# Antibody design review: the Elongin-A N-terminal domain

The surface covered in this work lay on the TFIIS N-terminal domain of human Elongin-A. It was mostly helical, with small hydrophobic patches set among acidic, basic and polar side chains.

Target sequence: ESALQVVEKLQARLAANPDPKKLLKYLKKLSTLPITVDILAETGVGKTVNSLRKHEHVGSFARDLVAQWKKLVPVE

The binder was an antibody Fv, numbered here sequentially along each chain.

Starting design: VH: EVQLVESGAEVKKPGSSVKVSCKASGYTFTRGRMHWVRQAPGQGLEWMGGIGLRSGVAYYAQKFQGRVTITADESTSTAYMELSSLRSEDTAVYYCARRPSIFRGAKYVWGQGTTVTVSS VL: QSALTQPASVSGSLGQSVTISCTGTSSDVGGYDDVSWYQQHPGKAPNLMIYENKRASGVSNRFSGSKSGNTASLTISGLQAEDEADYYCSSDVYGIYLVFGGGTKLTVL

Computed backbone of the complex, before any changes:
Amino acid sequence: ESALQVVEKLQARLAANPDPKKLLKYLKKLSTLPITVDILAETGVGKTVNSLRKHEHVGSFARDLVAQWKKLVPVE
Amino acid sequence: EVQLVESGAEVKKPGSSVKVSCKASGYTFTRGRMHWVRQAPGQGLEWMGGIGLRSGVAYYAQKFQGRVTITADESTSTAYMELSSLRSEDTAVYYCARRPSIFRGAKYVWGQGTTVTVSS
Amino acid sequence: QSALTQPASVSGSLGQSVTISCTGTSSDVGGYDDVSWYQQHPGKAPNLMIYENKRASGVSNRFSGSKSGNTASLTISGLQAEDEADYYCSSDVYGIYLVFGGGTKLTVL
Repeated sequence: ESALQVVEKLQARLAANPDPKKLLKYLKKLSTLPITVDILAETGVGKTVNSLRKHEHVGSFARDLVAQWKKLVPVE
Repeated sequence: EVQLVESGAEVKKPGSSVKVSCKASGYTFTRGRMHWVRQAPGQGLEWMGGIGLRSGVAYYAQKFQGRVTITADESTSTAYMELSSLRSEDTAVYYCARRPSIFRGAKYVWGQGTTVTVSS
Repeated sequence: QSALTQPASVSGSLGQSVTISCTGTSSDVGGYDDVSWYQQHPGKAPNLMIYENKRASGVSNRFSGSKSGNTASLTISGLQAEDEADYYCSSDVYGIYLVFGGGTKLTVL
């Protein structure tokens, strides 16, 4: 199963707005994957995770993950 | 410069299917997501679904689940939307739109629209 | 799926300002900073006016976007006759879904 396929599955699970324990589980799994600029552009998972930035329970994890992924993308 | 060019207008009978194409021209568009939006006469804009152009993974609005199929052909930089079991209320202009942004809101690029008329 | 709520119509006099609202849930407006606005004249395709609270290329500085809480706003100052059109807000929800408001008809008096 490719990294792209795994990312898309996790994105769908996050978008289903599950309980906080599952949200954190999926975010942690995303954080271990070899995320590339192409994966971010194709899936939109950066927007998915960023939509959780103000979430009561997972917001800090989401913000940190987006910050890590922004380092992969050229400024502009 | 990026442009999206859709296939020509269609006149269809109730019960048939229509397949609209959307070809990206310019230097990019093997990447990102393509969306399909329709607008019936006098009505608002209505999202139908979208697809990852390389992965082929599609998501559909619940209203259209089961009647719409969205596909993409990376080799021709073309996305397709097929709507089956057509009814008169499916008469609309069908647009494709591409999202370029990764983290933030999007400056979507739109096709010119394809008019589909469903009449007996 | 989330929905975006717009007033059905607004009106303003030539030279005045109007504001069109777009209200949703935190996942479609409050959780995203990137509500877009489209202008549509009769018989024409929608034309992108605002994205990420920025004006699209060629759009007059009379148009501006803003966001507060779960409400995005399009403000049009110095109203002109050609501003009479339908206006739609849009949001990219979860990076997967594209949602639209129901549209607002602007009448210039």

All structures and binding outcomes came from a prediction model, and none was measured experimentally. Each mutant was built on the best design so far, called the baseline, and compared with it.

## The heavy-chain and light-chain loops

The starting design could not be placed reliably on the target, so its contacts were unknown. The first mutant changed heavy-chain F to E at position 103, with light-chain G to T at 31 and Y to S at 32. Against the baseline, it ranked lower for predicted binding. Its placement was also uncertain, leaving the drop unexplained.

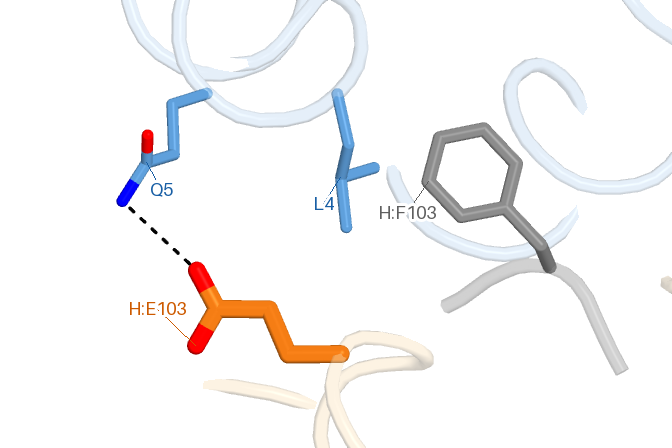
Heavy-chain F to E at 103 is shown with target L4 and Q5, the old binder overlaid on the new pose (old side chain gray, new orange, target blue). In every panel, a dashed line is a polar contact in that particular model; a bond that most other predictions lack is treated as absent in the text.

The next mutant changed heavy-chain S to N at position 55, V to K at 57 and A to E at 106, with light-chain G to Y at 31. These mutations appeared detrimental to predicted binding. No dependable pose emerged to show why.

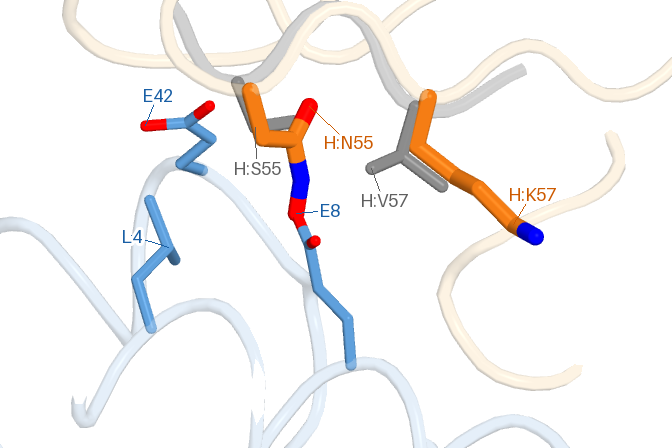
Heavy-chain S to N at 55 and V to K at 57 are shown with target L4, E8 and E42.

Heavy-chain G to H at position 32, V to K at 57 and S to W at 101 came with light-chain I to W at 96. The predicted call was little change in binding. The pose remained unresolved, and the starting design stayed the baseline.

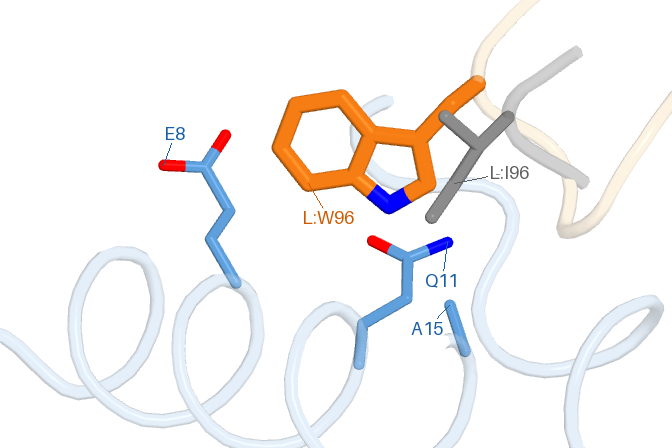
Light-chain I to W at 96 is shown with target E8, Q11 and A15.

Light-chain I to L at position 96, in CDR-L3, was then tried alone. Benchmarked against the baseline, it ranked far higher for predicted binding and was carried forward. The Fv now had a well-defined pose, with L96 resting against target Q11 and A12. Leucine branches farther from the backbone than isoleucine and is smaller than tryptophan, so it may have fitted this helix face more easily.

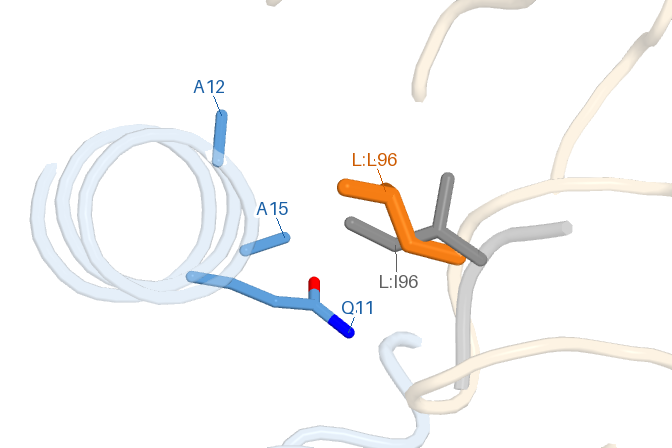
Light-chain I to L at 96 is shown with target Q11, A12 and A15.

## CDR-H1 and the target's first helix

Heavy-chain R to H at position 33 replaced an arginine that formed a salt bridge with target E8, hydrogen-bonded to Q11 and the T43 backbone, and lay against T43. The mutation appeared severely detrimental to predicted binding. The Fv could no longer be placed reliably. Histidine, shorter and mostly neutral, probably could not replace arginine's reach and charge.

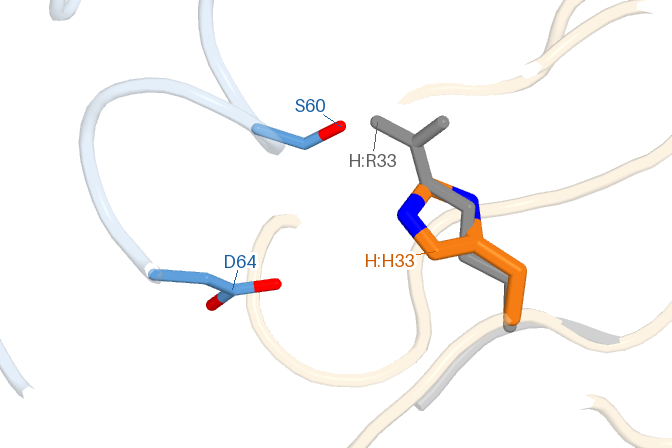
Heavy-chain R to H at 33 is shown with target S60 and D64, the old binder overlaid on the new pose.

## CDR-H3, CDR-L3 and their neighbours

Heavy-chain S to P at position 101 came with light-chain Y to N at 94, G to H at 95 and L to I at 96. S101 had grazed target A41, while Y94 lay against target A15, T48 and S51 and bonded to T48 through its backbone. G95 had brushed target Q11, T43, G44 and K47, and L96 met Q11 and A12. The predicted call was reduced binding. P101 and H95 made closer contacts, but heavy-chain R33 lost its hydrogen bonds. Restoring isoleucine plausibly contributed, given the earlier single mutation.

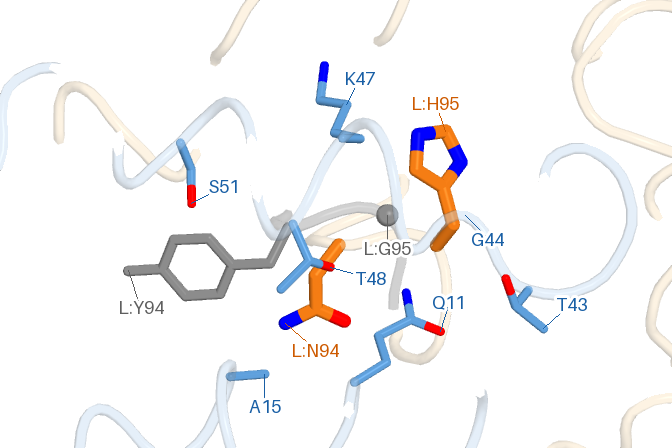
Light-chain Y to N at 94 and G to H at 95 are shown with target Q11, A15, G44, K47 and T48.

Heavy-chain R to L at position 99 and S to V at 101 were combined with light-chain Y to D at 94. R99 had hydrogen-bonded to the target backbone at E42 and T43. This mutant ranked below the baseline for predicted binding. Neither new heavy-chain residue held a steady contact, and D94 kept only a backbone bond to target T48. Losing the arginine's bonds or the tyrosine's packing could have been responsible.

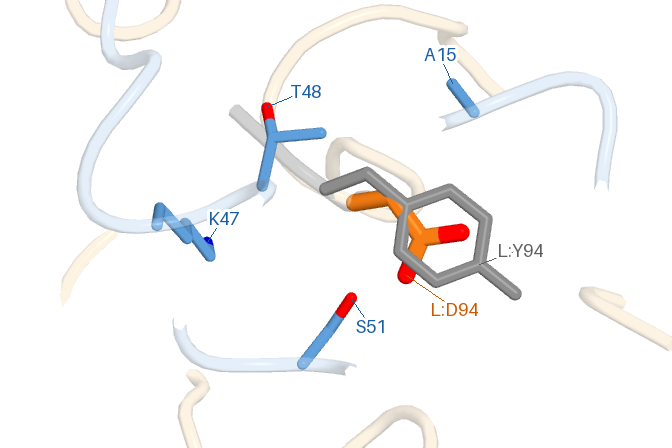
Light-chain Y to D at 94 is shown with target A15, K47, T48 and S51.

A heavy-chain mutant changed T to G at position 28, V to I at 57, S to T at 101 and R to Q at 104. Only V57 had made substantial contact, with target Q5, E8 and K9. The set appeared detrimental to modelled binding. The pose shifted, I57 touched only E8, and heavy-chain G32 and R33 lost hydrogen bonds, which may have accounted for the decline.

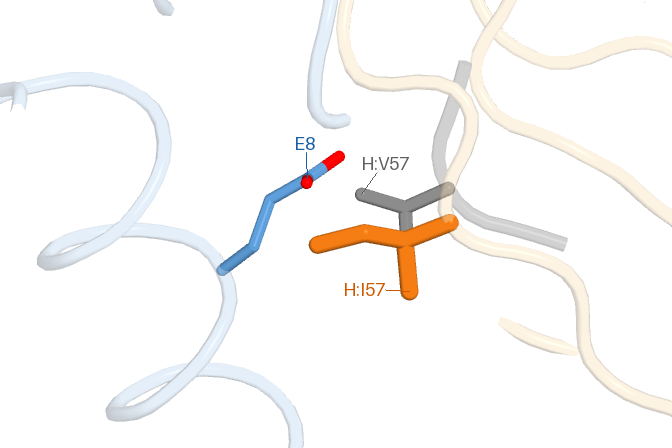
Heavy-chain V to I at 57 is shown with target E8, the old binder overlaid on the new pose.

Next came heavy-chain R to F at position 54, R to L at 99 and S to L at 101, with light-chain Y to G at 94. R54 had touched target L4 and formed a salt bridge with E42. The prediction was greatly reduced binding. No reliable pose remained. Removing two arginines near acidic E42 was a plausible cause, though no mutation was isolated.

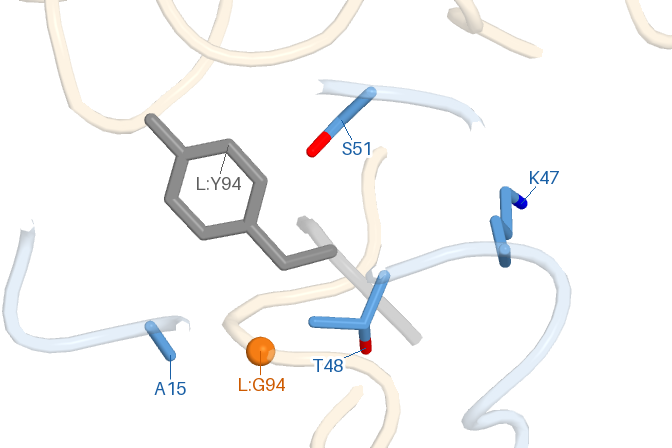
Light-chain Y to G at 94 is shown with target A15, K47, T48 and S51.

## The target surface around G44 and K47

Heavy-chain I to Q at position 102 accompanied light-chain G to N at 95 and L to V at 96. I102 had shared a backbone hydrogen bond with target A41 and rested against A41, G44 and K47. Against the baseline, the mutant ranked lower for computed binding. Q102 kept that bond and N95 gained bonds to target Q11 and G44. However, heavy-chain R99 lost its bonds and sat near target K47, suggesting charge repulsion.

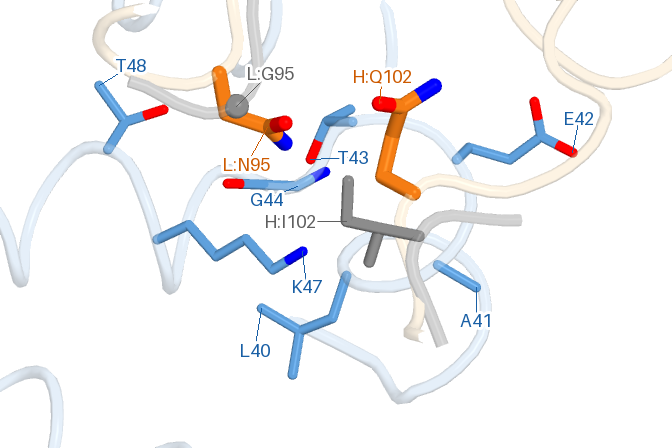
Heavy-chain I to Q at 102 and light-chain G to N at 95 are shown with target A41, T43, G44 and K47.

Heavy-chain S to P at position 101 and light-chain G to T at 95, both at lightly contacting sites, were joined by light-chain L to V at 96. Together they appeared inconsequential for predicted binding and were not kept. P101 pressed against target A41, and T95 hydrogen-bonded to target Q11, T48 and the T43 and G44 backbones. Losses elsewhere, including the bond from heavy-chain R99 to T43, may have offset these gains.

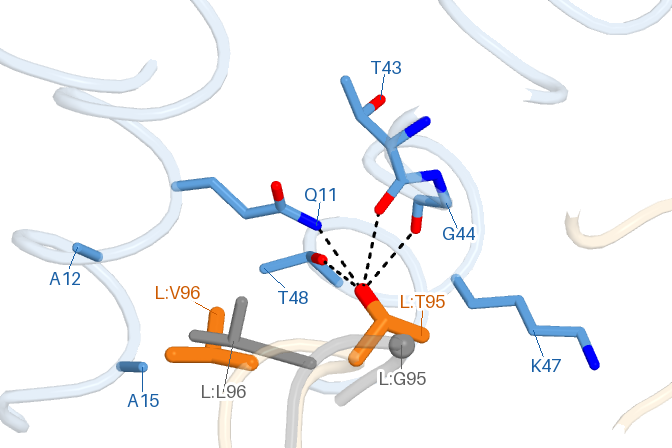
Light-chain G to T at 95 and L to V at 96 are shown with target Q11, A12, A15, G44 and T48.

Heavy-chain S to P at position 101 and light-chain G to T at 95 recurred with heavy-chain A to T at 58, a site without steady contact. The predicted call was enhanced binding, and this became the baseline. P101 and T95 repeated their contacts, and light-chain E52 gained a salt bridge to target K47, although heavy-chain R33 lost its hydrogen bonds. The advantage over the preceding mutant could have come from retaining L96 or, indirectly, from T58, which made no lasting contact.

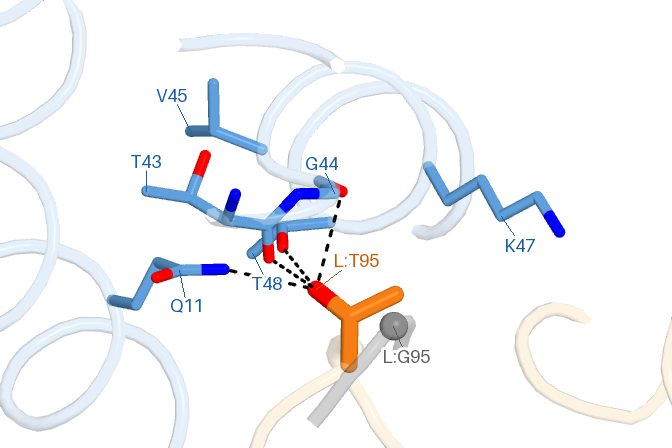
Light-chain G to T at 95 is shown with target Q11, T43, G44, K47 and T48.

Heavy-chain I to L at position 102 came with light-chain D to Q at 34, T to H at 95 and Y to W at 97. D34 had formed a salt bridge with target K47, and Y97 had touched target A15. The mutant ranked below the baseline for predicted binding. Q34 lost the salt bridge and H95 lacked threonine's hydrogen bonds, while heavy-chain R33 lost its pairing with target E8. Packing at the mutated sites largely survived, pointing to the polar losses.

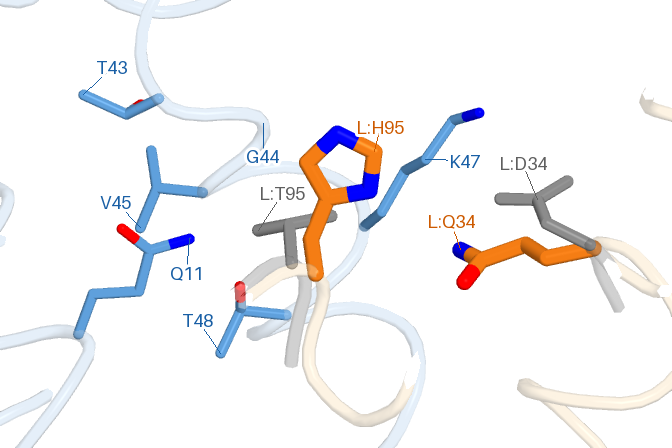
Light-chain T to H at 95 and D to Q at 34 are shown with target Q11, G44, K47 and T48.

## The CDR-L1 and CDR-H2 flanks

Heavy-chain I to Q at position 102 and A to E at 106 joined light-chain D to N at 33 and Y to S at 94. A106 had no steady contact, D33 paired with target R53, and Y94 now lay against target A15, T48 and L52. The set appeared slightly beneficial to predicted binding and became the baseline. Q102 and S94 preserved their backbone bonds, and light-chain Y32 gained contact with R53, but salt bridges from light-chain 33 and heavy-chain R54 disappeared. The contacts did not clearly explain the gain.

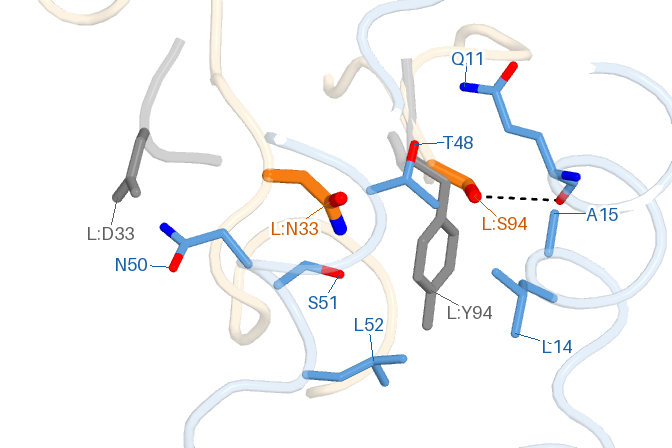
Light-chain Y to S at 94 and D to N at 33 are shown with target Q11, A15, T48 and S51.

Another heavy-chain mutant changed R to M at position 54, S to W at 55, V to N at 57 and P to L at 101. The first three had covered target L4, Q5 and E8, with S55 hydrogen-bonding to Q5 and E8, while P101 touched target A41 and E42. The prediction was sharply reduced binding. The pose shifted, moving CDR-H2 toward target D38 and E42, and heavy-chain R31 and G32 lost their polar contacts with E42. Tryptophan's bulk may have displaced the loop, but it was not tested alone.

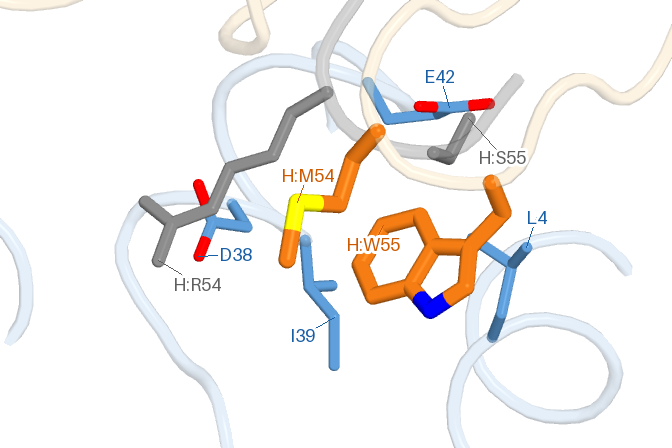
Heavy-chain S to W at 55 and R to M at 54 are shown with target L4, D38, I39 and E42, the old binder overlaid on the new pose.

## The whole interface

The best design carried heavy-chain T58, P101, Q102 and E106 with light-chain N33, S94, T95 and L96. It ranked far above the start for predicted binding, with a confidently modelled interface.

Final design: VH: EVQLVESGAEVKKPGSSVKVSCKASGYTFTRGRMHWVRQAPGQGLEWMGGIGLRSGVTYYAQKFQGRVTITADESTSTAYMELSSLRSEDTAVYYCARRPPQFRGEKYVWGQGTTVTVSS VL: QSALTQPASVSGSLGQSVTISCTGTSSDVGGYNDVSWYQQHPGKAPNLMIYENKRASGVSNRFSGSKSGNTASLTISGLQAEDEADYYCSSDVSTLYLVFGGGTKLTVL

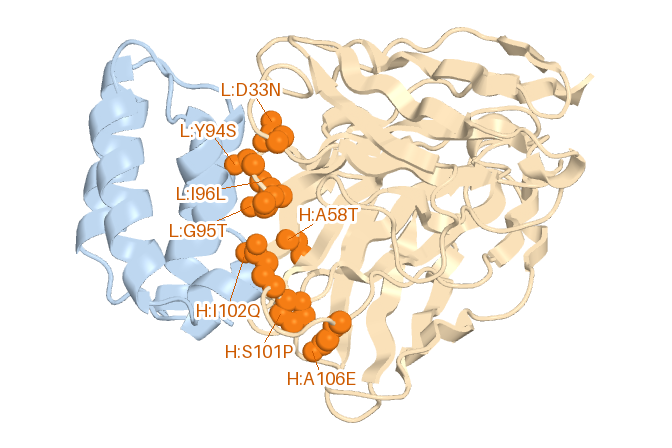
The final complex is shown with the target pale blue, the binder pale orange and the mutated side chains as orange spheres.

The predictions most clearly favored leucine at light-chain 96, against target A12, and arginine at heavy-chain 33, opposite target E8. Both were supported by single mutations.

Combined mutations gave less direct support to arginine at heavy-chain 99 for the target backbone, compact residues at heavy-chain 55 and 57, and proline at heavy-chain 101 against target A41. On the light chain, they favored a hydrogen-bonding threonine at 95 and an acid at 34 facing target K47. Light-chain 94 and heavy-chain 102 bonded through their backbones and accepted polar side chains in one combination. Heavy-chain F103 covered the hydrophobic target residues V37, L40, A41 and V73.

The predictions disfavored isoleucine at light-chain 96 and histidine at heavy-chain 33, along with combinations that removed heavy-chain R99, put histidine at light-chain 95 or added aromatic bulk to CDR-H2.